A tyrosine set between two arginines marked the binding site on the target, a NIPSNAP family protein from an unclassified Amycolatopsis. The site spanned strands, a loop and a charged helical face, and the binder was a nanobody. Every structure and binding outcome here was computed rather than measured.

Target sequence: MITCVVDYVIDPAKITEFERFAHAWMRLVAREGGAHHGYFLPAEGASDEARALFSFESLAAYEQYRALFGVDPEFIAADRIRDESGCVVRYRRTFLRPLLPDDD

Starting nanobody: EVQLVESGGGVVQPGGSLRLSCAASGSTEGIFKRAWYRQAPGKQRELVALINSNGITFSADSVKGRFTISRVNAKDTVYLQMNSLRPEDTALYYCYMEQEVGDWDLLYWGQGTLVTVSS

Co-folded model of the target and the binder:
């Protein structure tokens, strides 16, 4: 299992559009067999930083998901929400090995 | 720093053609997506066409069959061939690029080139 952390720099004036983008993207990750752990939006402190976490079984599974960018109509539609509004300025991806607490 | 420079805009009659160009200056390593967007006065910016790093293209339904995006890899230049132009195609046309630099994905916008379709 591998976890992708996405750090976004967003335009705070476009938070509503970013939320629409986030909802669409969470569905796409789930569609492709990933587990989305949520988007985390500004609350206190910096108003232009957001974060998303999602996991795939392997990097190979992530690469299959990645291959749909700019090809799959639903991925293109979700990217249009981001790009037509300008809600994201830039973003950074980091891949981590999850170490989760036991939840009995 | 990368800069995008559009050219080829102008005034054209309905049914006419234009070819827009977008050149990327600066470091072009890691470019994985190029696109054209347009914004008519008082409207939100909208996607016109895109081309990914594999050469796969997409065009918006409003321009499908009339506009074609293409890329010249040796020059890092993308084109938008615009045929059968209509008055509703009048807009400021923006070049767009995504580039991977290290672990960052950077988004770039040109300043735009104006296309006016009028009789």
């Amino acid at each position: 299992m591998i976890t992708c952390v996405v750090d976004y720099v967003i335009d705070p004036a476009k938070i509503t559009e970013f939320e629409r983008f986030a909802h669409a993207w969470m569905r796409l990750v789930a569609r492709e067999g990933g587990a989305h752990h949520g988007y985390f939006l500004p609350a206190e402190g910096a108003s232009d930083e957001a974060r998303a976490l999602f996991s795939f079984e392997s990097l190979a599974a992530y690469e299959q998901y990645r291959a749909l960018f700019g090809v799959d109509p639903e991925f293109i539609a979700a990217d249009r929400i981001r790009d037509e509004s300008g809600c994201v300025v830039r973003y950074r991806r980091t891949f981590l090995r999850p170490l989760l607490p036991d939840d009995d | 720093e990368v800069q995008l420079v559009e050219s080829g805009g102008g005034v054209v009659q309905p049914g006419g053609s234009l070819r827009l160009s977008c050149a990327a200056s600066g470091s072009t390593e890691g470019i994985f997506k190029r696109a054209w967007y347009r914004q008519a006065p008082g409207k939100q910016r909208e996607l016109v066409a895109l081309i990914n790093s594999n050469g796969i293209t997409f065009s918006a339904d409003s321009v499908k069959g009339r506009f074609t995006i293409s890329r010249v890899n040796a020059k890092d230049t993308v084109y938008l061939q615009m045929n059968s132009l209509r008055p509703e195609d009048t807009a400021l046309y923006y070049c767009y690029m995504e580039q991977e630099v290290g672990d960052w994905d950077l988004l770039y916008w040109g300043q735009g080139t104006l296309v006016t379709v009028s009789s």

Numbering is sequential along each chain, not by antibody convention, and all mutations were in the binder. Initially, its CDR3 lay along target Val88 to Arg93, its CDR2 touched target Gly70, Val71 and Ile76, and its CDR1 and framework met the helical face around target Asp83.

## Mutant 1

With tyrosine in place of Lys33 and glutamate in place of Asp105, predicted binding was worse than at the start. In CDR1, Tyr33 gave up salt bridges to target Asp79 and Asp83. In CDR3, Glu105 kept the bridge to target Arg93 but lost a hydrogen bond to target Tyr91. Either loss could have contributed.

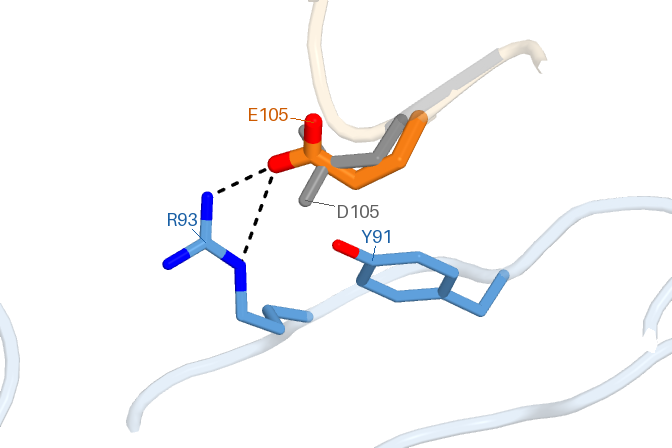
Glutamate in place of Asp105 near target Tyr91 and Arg93, with the old side chain gray, the new one orange and target residues blue. Only one of the repeated predictions is pictured each time, with dashes for its possible hydrogen bonds; only those that persist from model to model count as bonds in the text.

## Mutant 2

Serine in place of Asp105 was predicted to make a far better binder, which became the running best. Ser105 kept the backbone hydrogen bond and packing with target Tyr91 but lost a second hydrogen bond and the bridge to target Arg93. These contacts did not explain the gain, although a small neutral group may be easier to bury than a carboxylate.

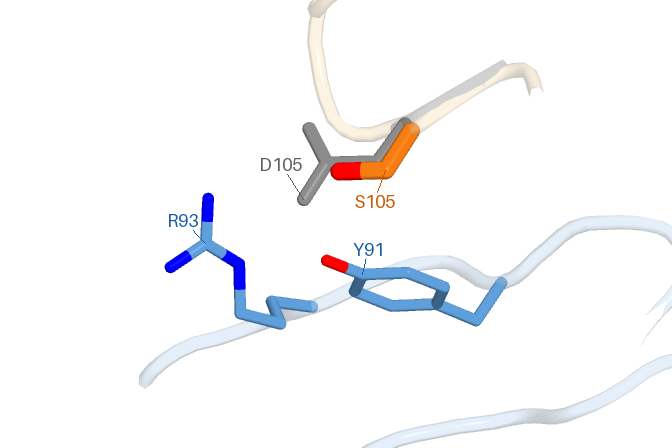
Serine in place of Asp105, with target Tyr91 and Arg93.

## Mutant 3

For leucine in place of Tyr96, isoleucine in place of Asp103 and glycine in place of Trp104, computed affinity fell sharply. No reliable complex emerged. The original CDR3 residues had hydrogen-bonded to target Arg82 and Asp83, formed a salt bridge with target Arg92 and covered target Arg90 to Arg92, respectively.

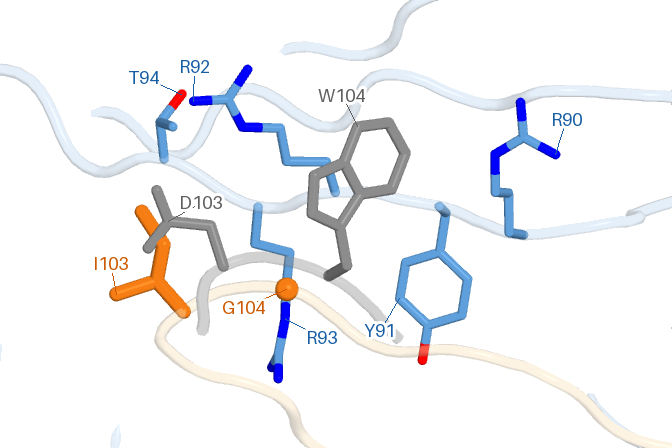
Isoleucine in place of Asp103 and glycine in place of Trp104, laid onto the earlier pose, with target Arg90 to Thr94.

## Mutant 4

Phenylalanine in place of Leu50, glutamine in place of Phe58 and lysine in place of Glu100 greatly weakened predicted binding. In CDR2, Phe50 still contacted target Ile76, but Gln58 only grazed it. In CDR3, Lys100 lost salt bridges to target Arg66 and Arg93, which a positive charge would tend to repel. Bridges from binder Lys33 to target Asp79 and binder Asp103 to target Arg92 also disappeared.

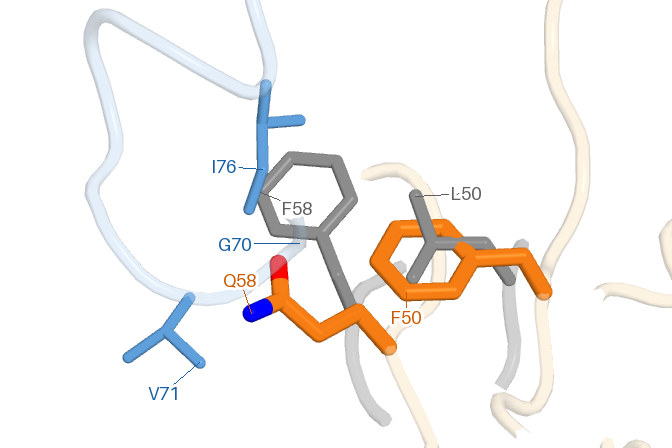
Phenylalanine in place of Leu50 and glutamine in place of Phe58, with target Gly70, Val71 and Ile76.

## Mutant 5

With glutamine in place of both Leu50 and Glu100, and threonine in place of Ser105, binding was expected to stay about level, and the running best stood. Thr105 preserved the contacts with target Tyr91. Gln50 only brushed target Ile76 and Gln100 lost both salt bridges, suggesting that those interactions were dispensable, unless the mutations offset one another.

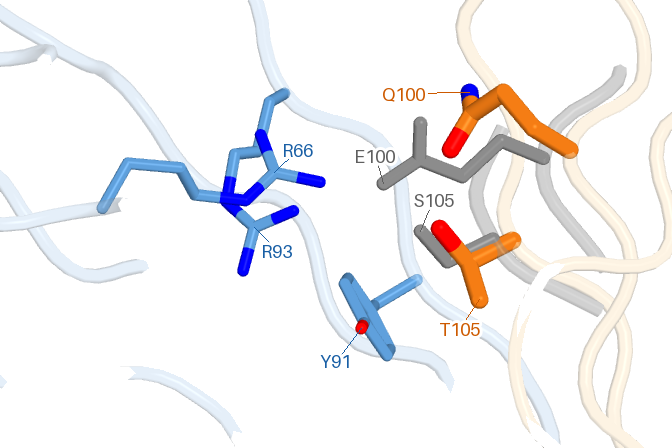
Threonine in place of Ser105 and glutamine in place of Glu100, with target Arg66, Tyr91 and Arg93.

## Mutant 6

Isoleucine in place of Thr28, tyrosine in place of Phe58 and phenylalanine in place of Leu107 raised predicted affinity, and all were carried forward. Position 28 stayed off the interface, and Tyr58 kept the contact with target Ile76. In CDR3, Leu107 had reached only target Val88 and Val89, whereas Phe107 also met Arg82, Arg90 and Tyr91. That wider coverage was a plausible contributor.

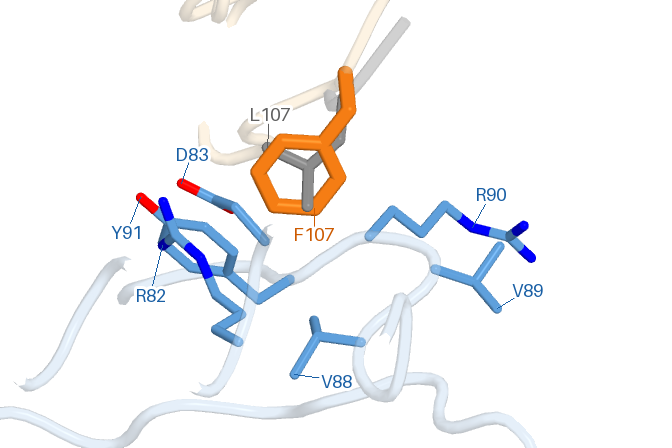
Phenylalanine in place of Leu107, with target Arg82, Asp83 and Val88 to Tyr91.

## Mutant 7

With phenylalanine in place of Glu98, glutamate in place of Trp104 and alanine in place of Ser105, the modelled binder bound far worse. In CDR3, Phe98 lost a salt bridge to target Arg82, and both it and Ala105 lost a hydrogen bond to target Tyr91. Glu104 gained a bridge to target Arg92 but left Arg90 and Tyr91, perhaps a poor trade for a broad aromatic surface.

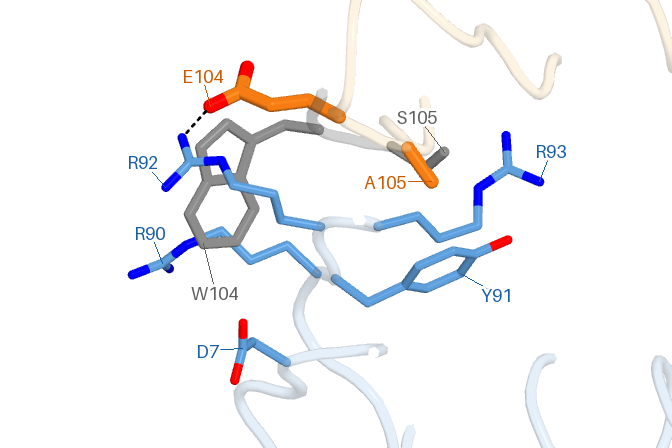
Glutamate in place of Trp104 and alanine in place of Ser105, with target Asp7 and Arg90 to Arg93.

## Mutant 8

Histidine in place of Asn52 and isoleucine in place of Tyr58 were predicted to give a poorer binder. Asn52 had only skimmed the target loop, while His52 hydrogen-bonded to its Phe69 backbone and rested on Gly70 and Val71. Ile58 still met target Ile76, but binder Leu50 lost its contacts, so CDR2 may have fitted less well overall.

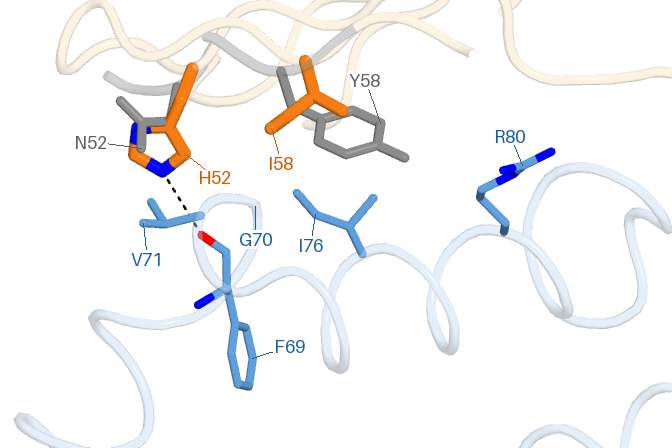
Histidine in place of Asn52 and isoleucine in place of Tyr58, with target Phe69 to Val71, Ile76 and Arg80.

## Mutant 9

For serine in place of Asn52, computed affinity was essentially flat, and the mutation was not kept. Both small polar residues made only glancing contact around target Gly70 and Val71, so there was probably little to lose.

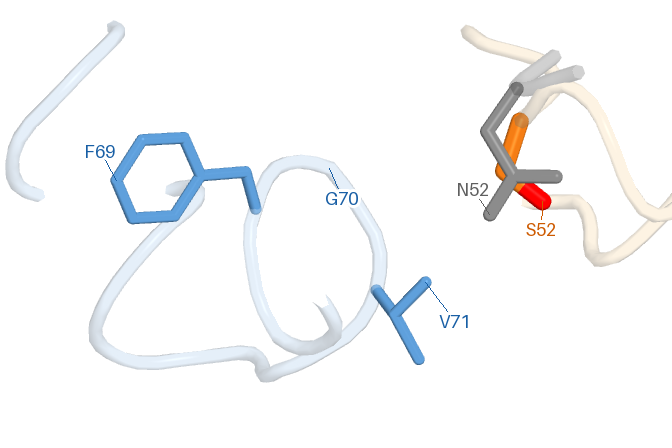
Serine in place of Asn52, with target Phe69, Gly70 and Val71.

## Mutant 10

With leucine in place of Phe107, predicted binding deteriorated. Contact shrank back to target Val88 and Val89, although binder Tyr96 regained a hydrogen bond to target Arg82. This reversion isolated a benefit of phenylalanine, probably its wider nonpolar face.

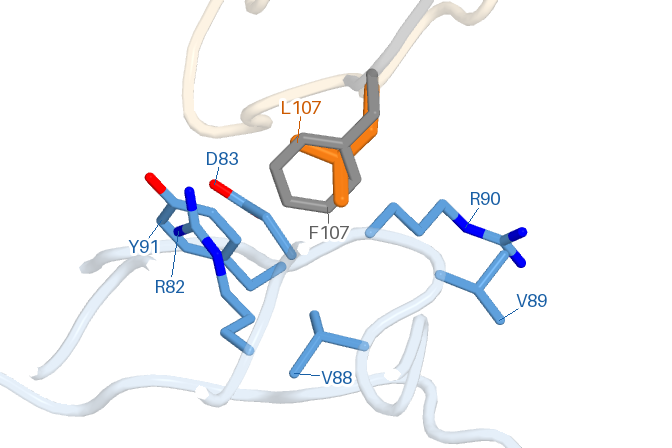
Leucine in place of Phe107, with target Arg82, Asp83 and Val88 to Tyr91.

## Mutant 11

With asparagine in place of Ile56, binding was expected to remain roughly level, leaving the running best unchanged. Both CDR2 side chains lay against target Val71, a contact that apparently did not require a hydrophobic partner.

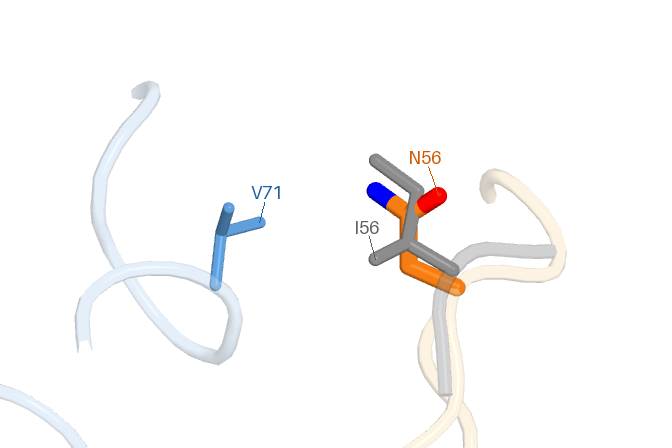
Asparagine in place of Ile56, with target Val71.

## Mutant 12

Glycine in place of Glu98 and glutamine in place of Asp103 lowered predicted affinity steeply. Gly98 lost contact with target Arg82 and Tyr91, while Gln103 held target Arg92 and Arg93 but released Thr94. Binder Tyr37 also left target Asp83, and binder Phe107 left target Val88. Glycine's flexibility may have unsettled CDR3 and its neighbors.

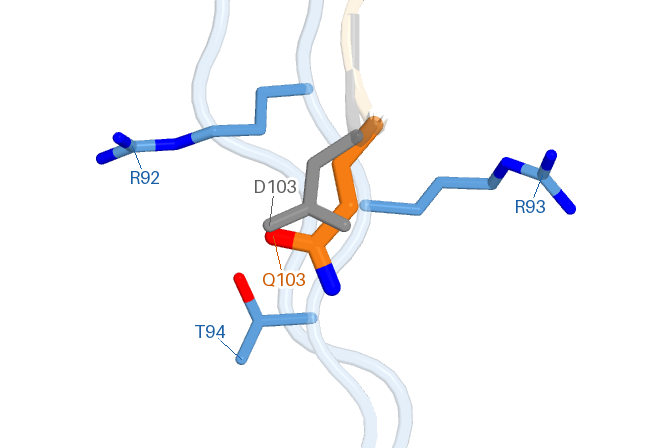
Glutamine in place of Asp103, with target Arg92, Arg93 and Thr94.

## Mutant 13

With arginine in place of Lys33 and leucine in place of Glu98, predicted binding was better, and this became the running best. Arg33 bridged to target Asp79 but no longer to Asp83. Leu98 gave up the bridge to target Arg82 and only grazed that residue and Tyr91, while binder Asn52 gained a hydrogen bond to the target Gly70 backbone. The contacts offered no clear explanation, and neither mutation could be credited alone.

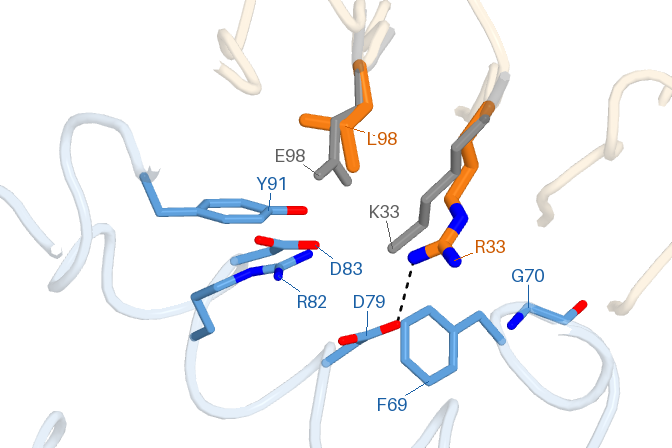
Arginine in place of Lys33 and leucine in place of Glu98, with target Phe69, Gly70, Asp79, Arg82, Asp83 and Tyr91.

## Mutant 14

Threonine in place of Asp103 was predicted to leave binding about unchanged and was not adopted. Packing against target Arg92 was lost, but the backbone hydrogen bond with target Arg93 survived, suggesting that the main chain mattered more here than the charge.

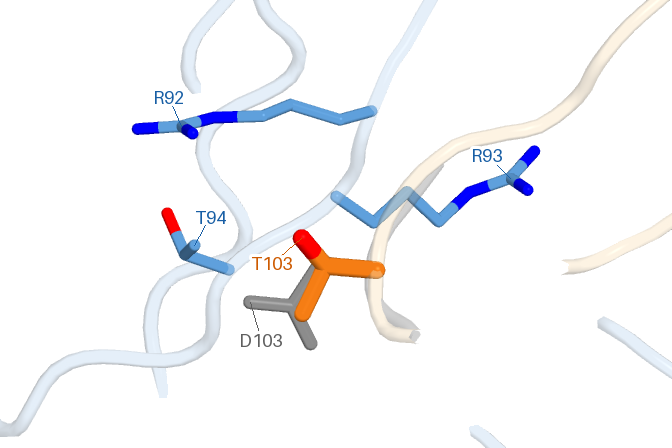
Threonine in place of Asp103, with target Arg92, Arg93 and Thr94.

## Mutant 15

For aspartate in place of Tyr58, asparagine in place of Tyr96 and glutamate in place of Trp104, computed affinity dropped sharply. Asp58 scarcely reached target Ile76, Asn96 lost target Asp83, and Glu104 left target Tyr91 while bridging to Arg90. The new charge pairing apparently could not offset the removal of three aromatic side chains.

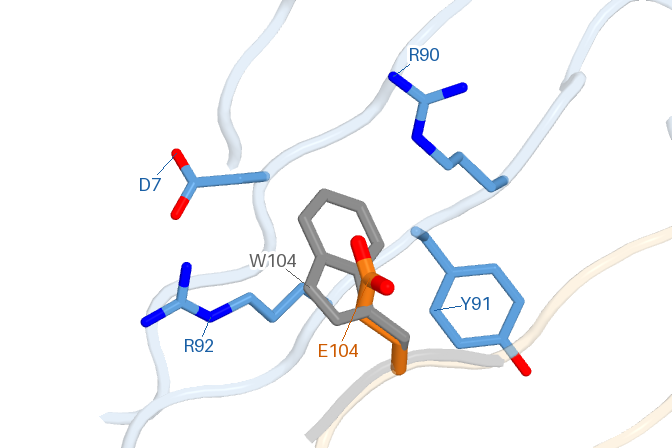
Glutamate in place of Trp104, with target Asp7, Arg90, Tyr91 and Arg92.

## Mutant 16

With leucine in place of Tyr58, predicted binding weakened. Both residues contacted target Ile76, so the contacts did not explain the decline. A flat ring may cover that residue better than a branched chain, consistent with the isoleucine in mutant 8.

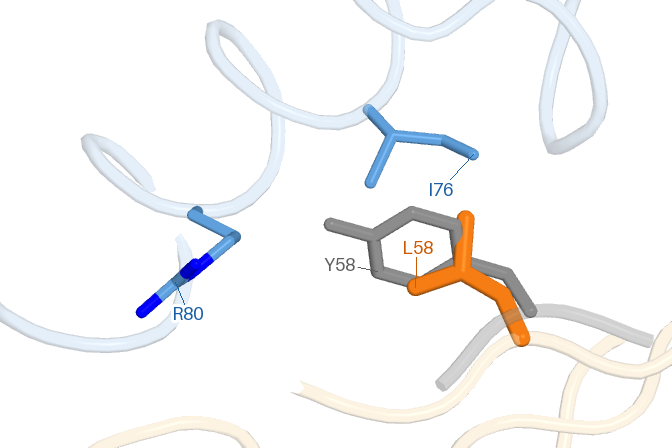
Leucine in place of Tyr58, with target Ile76 and Arg80.

## Mutant 17

With asparagine in place of Tyr58, phenylalanine in place of Asp103 and threonine in place of Phe107, binding was expected to decrease greatly. The binder could not be placed reliably. Removing the rings that had covered target Ile76 and the patch around target Val89 may have been responsible, although Phe103 could also have contributed.

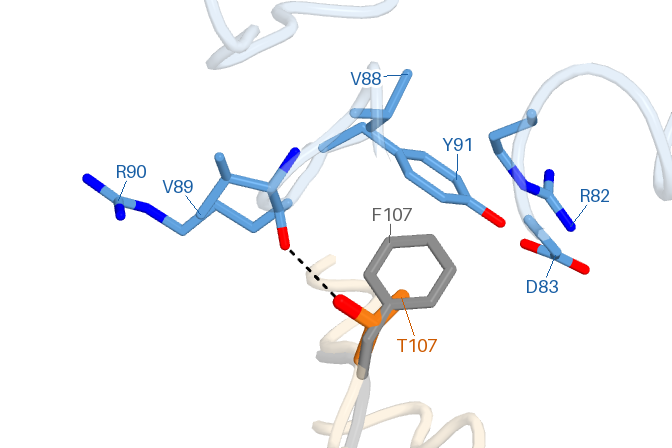
Threonine in place of Phe107, with target Arg82, Asp83 and Val88 to Tyr91.

## Mutant 18

Histidine in place of Phe107 lowered predicted affinity sharply. It retained contact with target Arg82 but lost Val88 to Tyr91. A ring alone was therefore insufficient, and the patch appeared to need both size and nonpolar character.

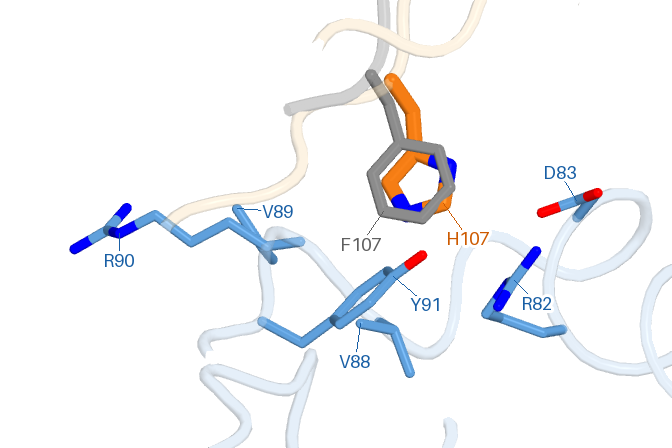
Histidine in place of Phe107, with target Arg82, Asp83 and Val88 to Tyr91.

## Final design and target preferences

Mutant 13 was the best overall, with a confidently modelled interface and far better predicted binding than the start. It carried the new residues Ile28, Arg33, Tyr58, Leu98, Ser105 and Phe107.

Final sequence: EVQLVESGGGVVQPGGSLRLSCAASGSIEGIFRRAWYRQAPGKQRELVALINSNGITYSADSVKGRFTISRVNAKDTVYLQMNSLRPEDTALYYCYMLQEVGDWSLFYWGQGTLVTVSS

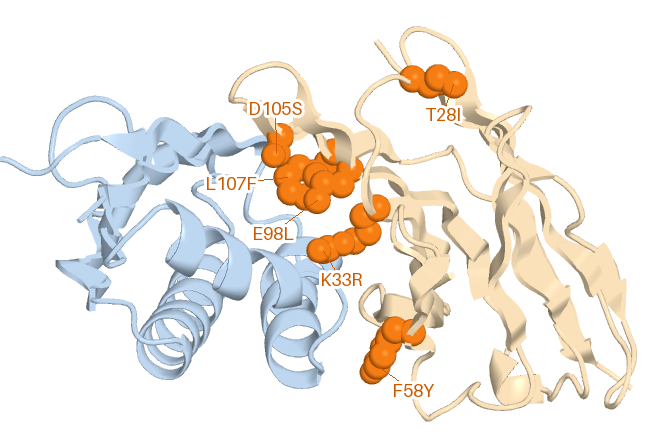
The final complex, with the target pale blue, the binder pale orange and side chains that differ from the start as orange spheres.

The predictions favored a CDR3 hydrogen-bonded through its backbone to target Tyr91 and Arg93, with a small neutral residue at binder position 105 and phenylalanine at 107. They also favored an aromatic residue at 58 against target Ile76. Less directly, combined mutations supported keeping binder Trp104 over target Arg90 to Arg92, binder Tyr96 beside target Asp83, and a positive charge at 33 facing target Asp79. Binder positions 52, 56 and 103 each tolerated a small polar replacement.

The predictions disfavored aspartate at 105, leucine or histidine at 107, and leucine at 58. Despite the target's many arginines, every mutant that traded an aromatic side chain for an acidic one fared far worse in the models.